The starting design was a 92-residue helical minibinder that lay against bacterial peptide deformylase and reached into a pocket with its C-terminal tail.

Target sequence: MIDKCPAKKYNHSVANETLKICKYGDDVLKVKARAIRDIDRHITDLAAAMVQAMHQAPGIGLAAPQVNESVQLLTMDLSVGENPEELLVIINPQIIEAEGYEISEEGCLSVPGYSLPIKRNARIFLQATLLDGQELRAEFDGLKARVLQHEIDHLNGMLIVDRVSSLKRTLIKKEINLKRKSGQW

Starting binder sequence: SVIQRLLAAIRAGDEEEVVRIVEENPGELKAAAYIYARDYHRAREAGDRAAMQRVITEIREILSRLRGIPDAFREFAEKLLRYLSEPERPRF

Predicted starting complex, target first:
């Protein structure tokens, strides 16, 4: 599809500096992200750009590896920007305790076109650092717990395709690789 | 957020602000289409006809403002129709 958008007109191929979201096959998605030691201007600028990319996708969660940054930073916003109080931006998240199980469908911005049944802990107790340097210690359940576990997987180099049966995983990876070779991914 | 400002401008009937936001932030049209489709489905599932009508009214308002920006109109309309035809499916 040819991009025809001049300046001041709609341009879907370059969404005005919106970060590009990496897809399955990009090596950064397979790497364990580095802990963030210093919350500097690069990190705060990255977080703001990630929030924008997440909202415009649209999505309700995003991890830094998905924007080609191998650092432990993630965003979550179930309101897709509608309610500022629902935005959560955290770094170096760690699940301290987890309890119970639920299976539900998950889609991933980095695996477009796939919705897979994923088993997650029903409740998690999370420790993380906020962008202002304060510690967060909180319990999450429901959809928030599911999103946080999904994004933390990205920080550990895991995608939802890595959490299904080995047979299904092999089939899905084969399908995607064919699309990549034909330019359809 | 930009989507918060866009939605507020639509609800306020601020024609100039809607156009300005869309021209400066074309990436927000997809998010707006998602939100309107989500809200419509939620209202329908709840049996809330007033909320359904309110969503329809806002959709008509943004479509009216996009008439002068044909590519933006097409993008919003296409995404909206797609999201309306599918179950709500938030992406992680």
């Amino acid at each position: 599809m040819i991009d025809k958008c001049p300046a001041k007109k709609y341009n879907h191929s370059v969404a005005n500096e919106t970060l590009k979201i990496c897809k399955y096959g990009d090596d950064v998605l397979k790497v364990k992200a580095r802990a963030i030691r210093d919350i500097d201007r690069h990190i705060t600028d990255l977080a703001a750009a990630m929030v924008q990319a997440m909202h415009q996708a649209p999505g309700i969660g995003l991890a830094a590896p998905q924007v080609n940054e191998s650092v432990q930073l993630l965003t979550m916003d179930l309101s897709v920007g509608e309610n500022p109080e629902e935005l959560l931006v955290i770094i170096n998240p760690q699940i301290i305790e987890a309890e119970g199980y639920e299976i539900s469908e998950e889609g991933c911005l980095s695996v477009p076109g796939y919705s897979l049944p994923i088993k997650r802990n029903a409740r998690i107790f999370l420790q993380a650092t906020l962008l202002d340097g304060q510690e967060l210690r909180a319990e999450f359940d429901g959809l928030k717990a599911r999103v946080l576990q999904h994004e933390i997987d990205h920080l550990n180099g895991m995608l939802i395709v890595d959490r299904v049966s080995s047979l299904k995983r092999t089939l899905i990876k084969k399908e995607i690789n064919l699309k990549r070779k034909s330019g359809q991914w | 957020s930009v989507i918060q400002r866009l939605l507020a401008a639509i609800r306020a009937g601020d024609e100039e602000e809607v156009v300005r936001i869309v021209e400066e932030n074309p990436g927000e049209l997809k998010a707006a289409a998602y939100i309107y489709a989500r809200d419509y489905h939620r209202a329908r599932e709840a049996g809330d006809r007033a909320a359904m009508q309110r969503v329809i009214t806002e959709i008509r308002e943004i479509l009216s403002r996009l008439r002068g920006i044909p590519d933006a109109f097409r993008e919003f309309a296409e995404k909206l129709l797609r999201y309306l035809s599918e179950p709500e499916r938030p992406r992680f």

The binder's terminal F92 sat among target I60, E106, L143, R146, V147 and H150, and made backbone hydrogen bonds with target G107 and L109. The binder's first and third helices met the target around P58 and the V80–P84 loop, where binder R38 formed a salt bridge with target E82. All structures and effects described here came from a predictive model, and real binding may differ.

The first candidate changed R to Q at position 91, where the arginine touched target L109 and shared a backbone hydrogen bond with I60. This was predicted to be helpful, and it became the baseline. Glutamine kept both contacts and added target G107, perhaps because a shorter, neutral side chain fitted the pocket entrance more easily.

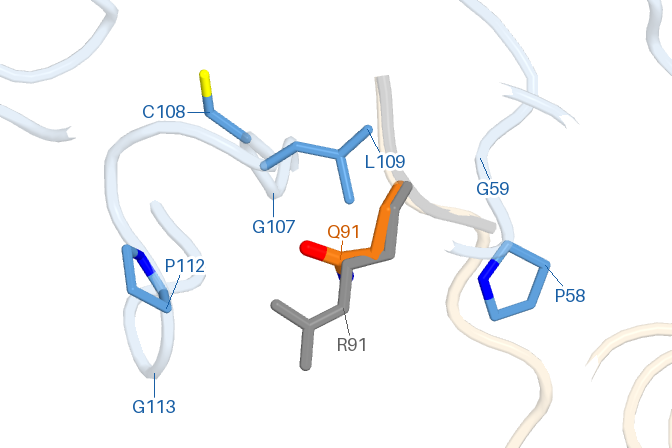
R to Q at position 91 near target G107 and L109, with the old side chain gray, the new one orange and target residues blue. In every panel, a dashed line is a polar contact in that particular model; the text counts only contacts that most of the models share.

Next came Q to R at position 4, E to T at 28 and A to S at 31. Q4 had rested against target P84, E28 had hydrogen-bonded to Q56, and A31 had grazed H55, P58 and V80. The result was a better predicted binder, and all three were kept. R4 still met P84 and T28 lost its contact, while S31 bonded to the backbone of target H55. A small hydroxyl suits such a close approach, though its share of the gain was not isolated.

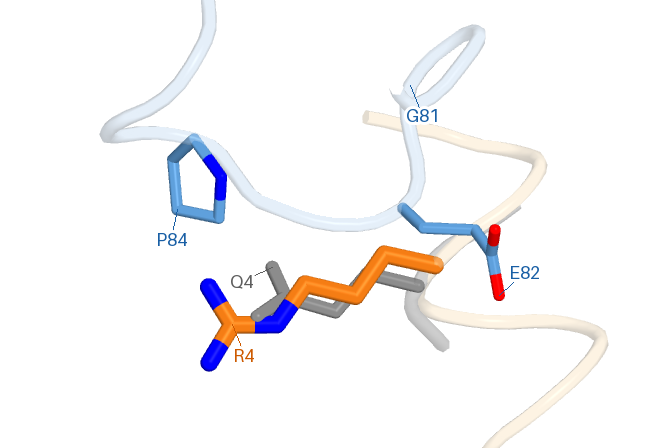
Q to R at position 4, beside target G81, E82 and P84.

The following candidate combined E to K at position 23, Y to F at 34 and E to Y at 88. Only Y34 had steadily touched the target, at P58 and V80. The set was expected to help and joined the baseline. F34 kept both neighbours, while K23 and Y88 made no lasting contact. Binder I3 now met target V80, and binder N25 and S31 bonded to target Q56, although contacts with target P84 and A57 were trimmed. Phenylalanine may have suited the nonpolar patch better, but the two charge changes could also have contributed.

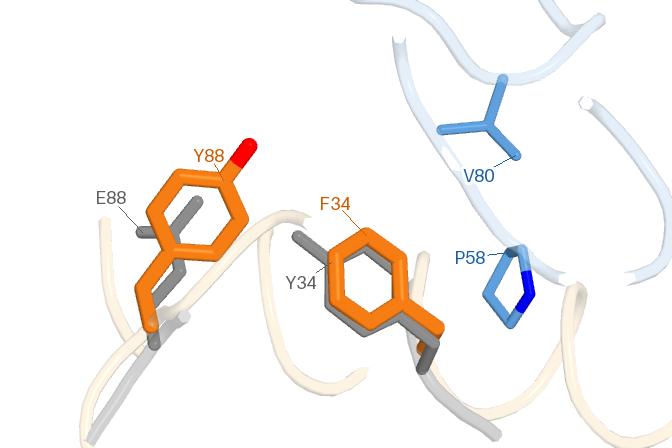
Y to F at position 34 and E to Y at 88, with target P58 and V80.

R to E at position 74 reversed a charge in the fifth helix that had no steady target partner. It was predicted to be harmless but no improvement, so the baseline stood. Glutamate found no partner either, which probably explained the tolerance, although binder I3 slipped off target V80.

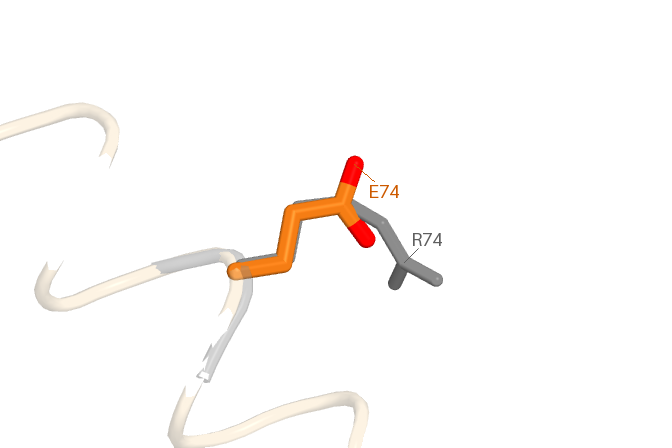
R to E at position 74, with no target residue near enough to draw.

Another candidate carried V to A at position 22, K to N at 30 and A to G at 51. Of these only K30 had engaged the target, bonding to the A57 backbone and lying against P58. The combination was expected to hurt. N30 merely brushed those residues, and binder S31 lost its bond to target Q56. Asparagine's shorter reach may have mattered, as may weakening of the binder's helices by the other substitutions.

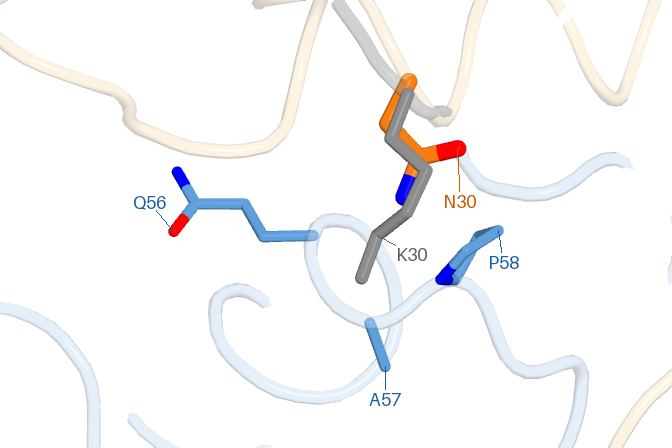
K to N at position 30, near target Q56, A57 and P58.

K to T at position 23 replaced a second-helix residue without a stable target contact. Predicted binding was essentially unchanged, and lysine stayed. T23 touched target V14 and its neighbours gained contacts with target A15 and N16, but binder R4 and S31 lost backbone bonds to target E82 and Q56. Gains and losses may have cancelled.

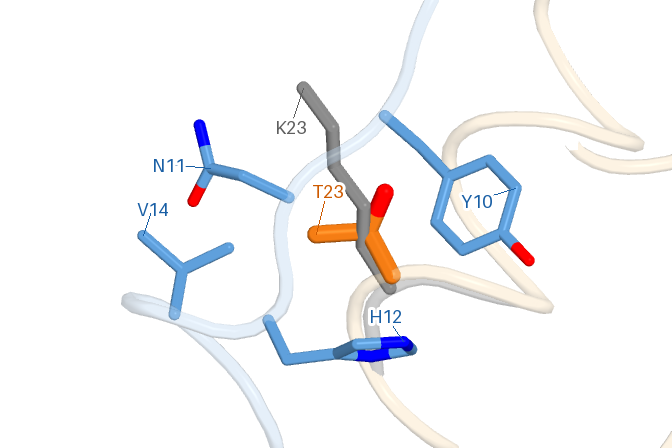
K to T at position 23 near target Y10, H12 and V14, with the old binder laid onto the new pose.

I to G at position 3 removed a first-helix side chain that leaned on target V80. The candidate was a much poorer predicted binder. Glycine made no contact, and binder S1 and R4 stopped nestling against target G81 and E82. Losing a hydrophobic side chain while making the helix more flexible probably loosened this whole end.

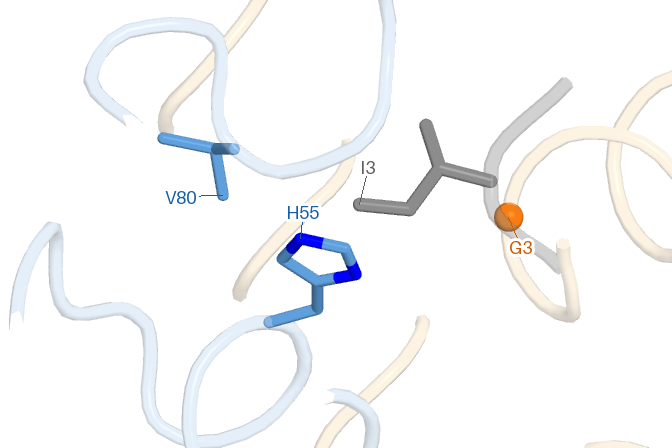
I to G at position 3, with target H55 and V80.

K to N at position 30 was then paired with E to D at 45 and L to E at 81. K30 had held target A57 and P58, while the other two had no steady contacts. This was predicted to be very harmful. N30 only skimmed its partners, and binder S1 and I3 lost packing against target G81 and V80. A charge in place of leucine may also have disturbed the binder's fold.

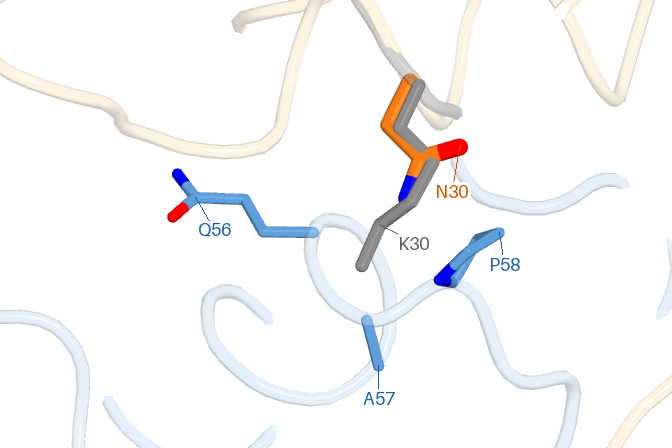
K to N at position 30, beside target A57 and P58.

A further candidate joined V to I at position 2 and E to R at 15 with K to N at 30. Again, only the lysine had a foothold, on target A57 and P58. These substitutions were expected to hurt badly. N30 kept the A57 bond but lost P58, and the first helix shifted, with I3 leaving target V80 and R4 leaving target E82. The A57 bond alone was apparently not enough.

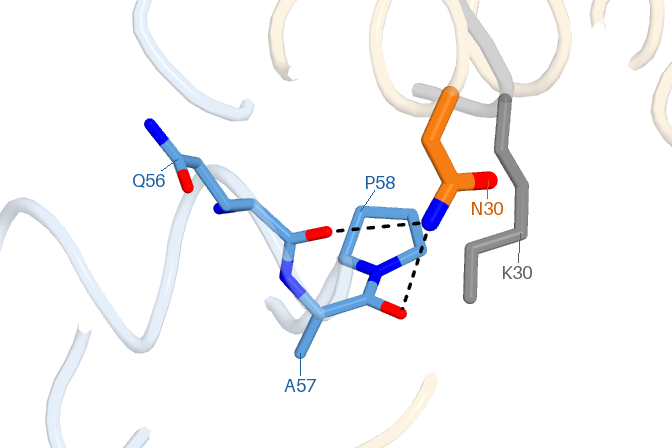
K to N at position 30, with target Q56 through P58.

K to Q at position 30 came with D to A at 39 and I to V at 62. Besides K30's contacts with target A57 and P58, D39 had sat near the like charge of target E82, while I62 had no steady partner. A poorer predicted binder resulted. Q30 kept lysine's contacts and added a bond to target Q56, and the charge repulsion was gone, yet binder F92 lost its backbone bond to target L109. That loss may have outweighed the gains, though it could not be traced to one substitution.

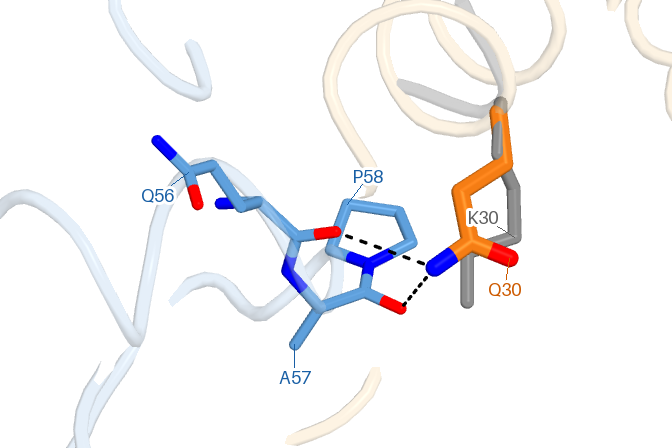
K to Q at position 30, near target Q56, A57 and P58.

P to S at position 26 altered a loop residue that only grazed target Q56. The substitution was predicted to be strongly harmful. Serine made no steady contact, binder S1 moved from target G81 to E82, and binder I3 left target V80. Proline's rigid ring had probably helped set the loop and the helices it joined.

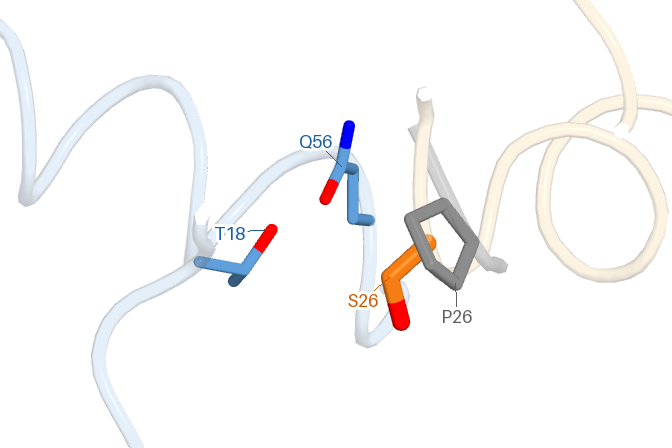
P to S at position 26, with target T18 and Q56.

The next candidate made E to F at position 24, Y to D at 83 and Q to H at 91. E24 had brushed target N16, Y83 had brushed P58, and Q91 had engaged I60, G107 and L109. Together they were expected to hurt severely. F24 settled against N16, but D83 made no contact, H91 lost G107, and the first helix lost packing along target V80–E82. Histidine's ring may have fitted poorly, or aspartate may have unsettled the fifth helix.

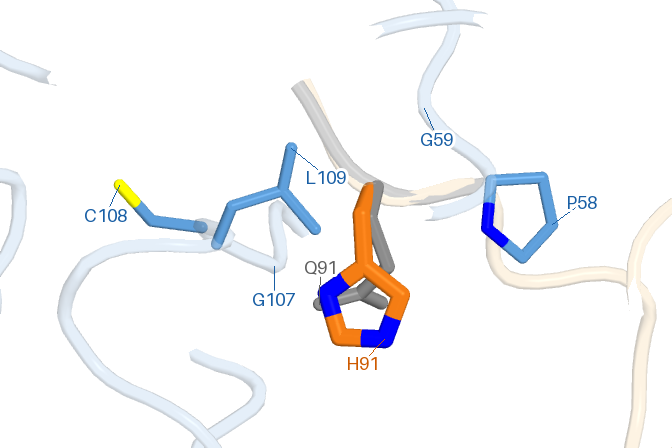
Q to H at position 91, near target G107, C108 and L109.

N to D at position 25, R to Q at 38 and F to W at 92 followed. N25 had bonded to target Q56, R38 to E82 and the L78 backbone, and F92 had filled the pocket. This was a far poorer predicted binder, which the model could not place reliably. With no trustworthy contacts to inspect, the missing salt bridge and an oversized ring remained only plausible causes.

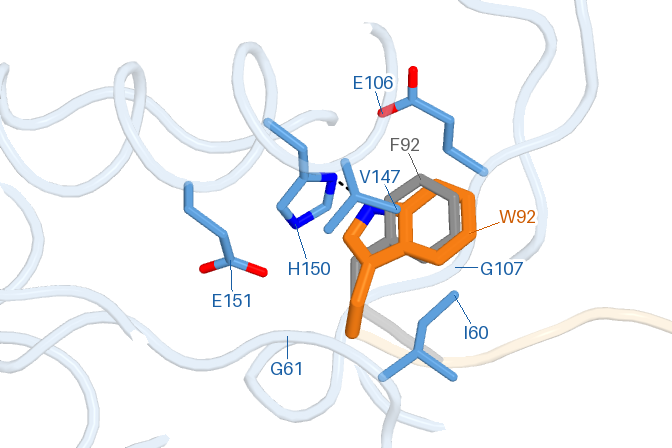
F to W at position 92, among target I60, V147 and H150.

Another set comprised G to R at position 27, I to M at 35 and Q to S at 91. G27 had skimmed target Q56, I35 had lain against V80 and E82, and Q91 against G107 and L109. It was predicted to be highly harmful, and no dependable binding arrangement emerged. Crowding in the loop or weaker packing at either other site might have been responsible.

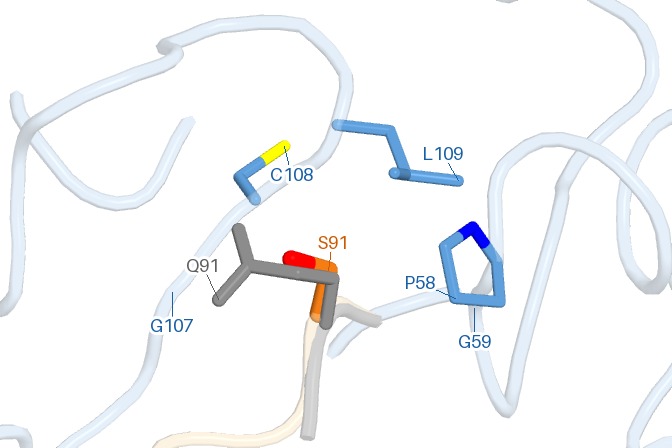
Q to S at position 91, with target G59, G107 and L109.

K to I at position 30 was tried alone, replacing the residue that bonded to target A57 and touched P58. It was expected to hurt. Isoleucine kept P58 but lost the bond, and neighbouring S31 lost its hold on target Q56 and P58. The site seemed to prefer a long, flexible side chain with a hydrogen-bonding tip.

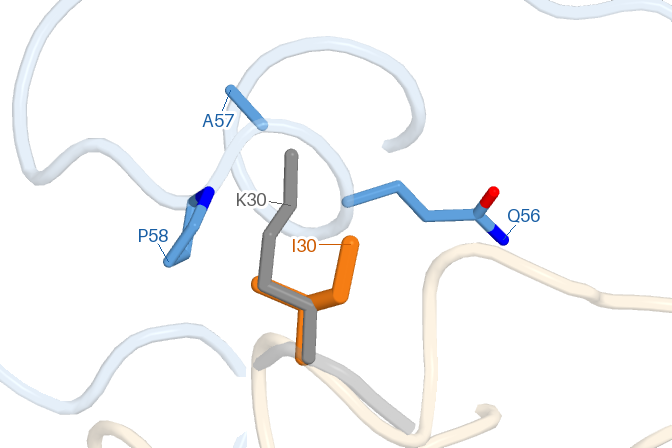
K to I at position 30, beside target Q56, A57 and P58.

R to V at position 20, K to W at 30 and F to S at 92 were also combined. R20 had no steady partner, K30 had held target A57 and P58, and F92 had occupied the pocket. The changes were predicted to be very harmful and left the binder's position uncertain. Serine would have left the pocket largely empty and tryptophan might have crowded the A57 site, but neither effect was isolated.

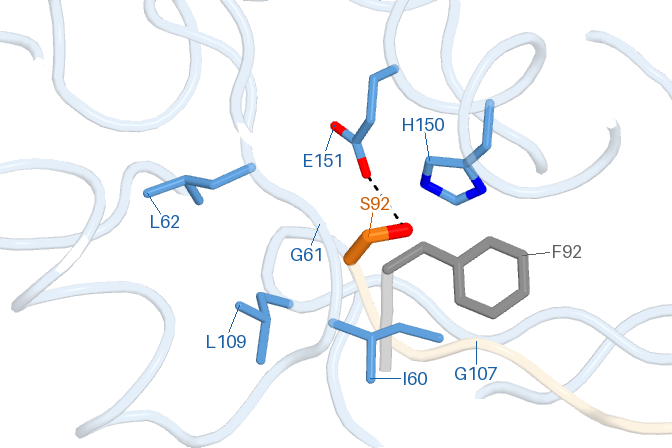
F to S at position 92, among target I60, L109 and H150.

The best design was therefore the baseline built by the first three candidates, a far better predicted binder than the start, with a confidently modelled interface.

Final binder sequence: SVIRRLLAAIRAGDEEEVVRIVKENPGTLKSAAFIYARDYHRAREAGDRAAMQRVITEIREILSRLRGIPDAFREFAEKLLRYLSEPYRPQF

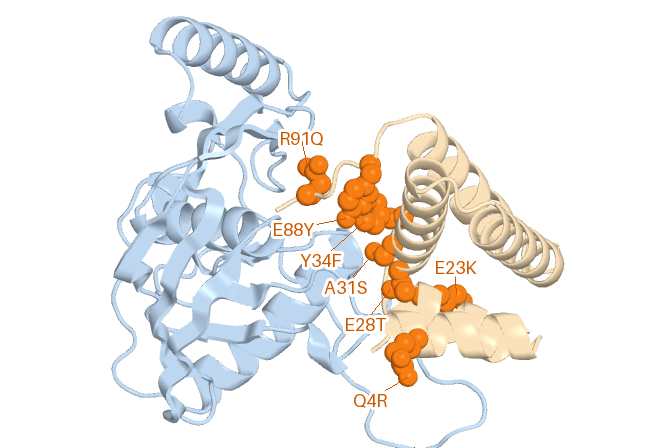
The final complex, with the target pale blue, the binder pale orange and side chains changed from the start as orange spheres.

The predictions favored a tail that placed F92 in the largely hydrophobic pocket and paired its backbone with the target's, with glutamine rather than arginine at 91. They favored lysine's long reach at 30, toward target A57 and P58, hydrophobic I3 against target V80, and rigid proline at 26. Less directly, they supported a small hydroxyl at 31, nonpolar F34 and I35 over target P58 and V80, and positive R38 beside target E82. Shortening position 3, replacing K30 or relaxing the proline loop were the clearest things to avoid, along with combinations that disturbed F92. The exchanges at 23 and 74, outside the main interface, made little predicted difference.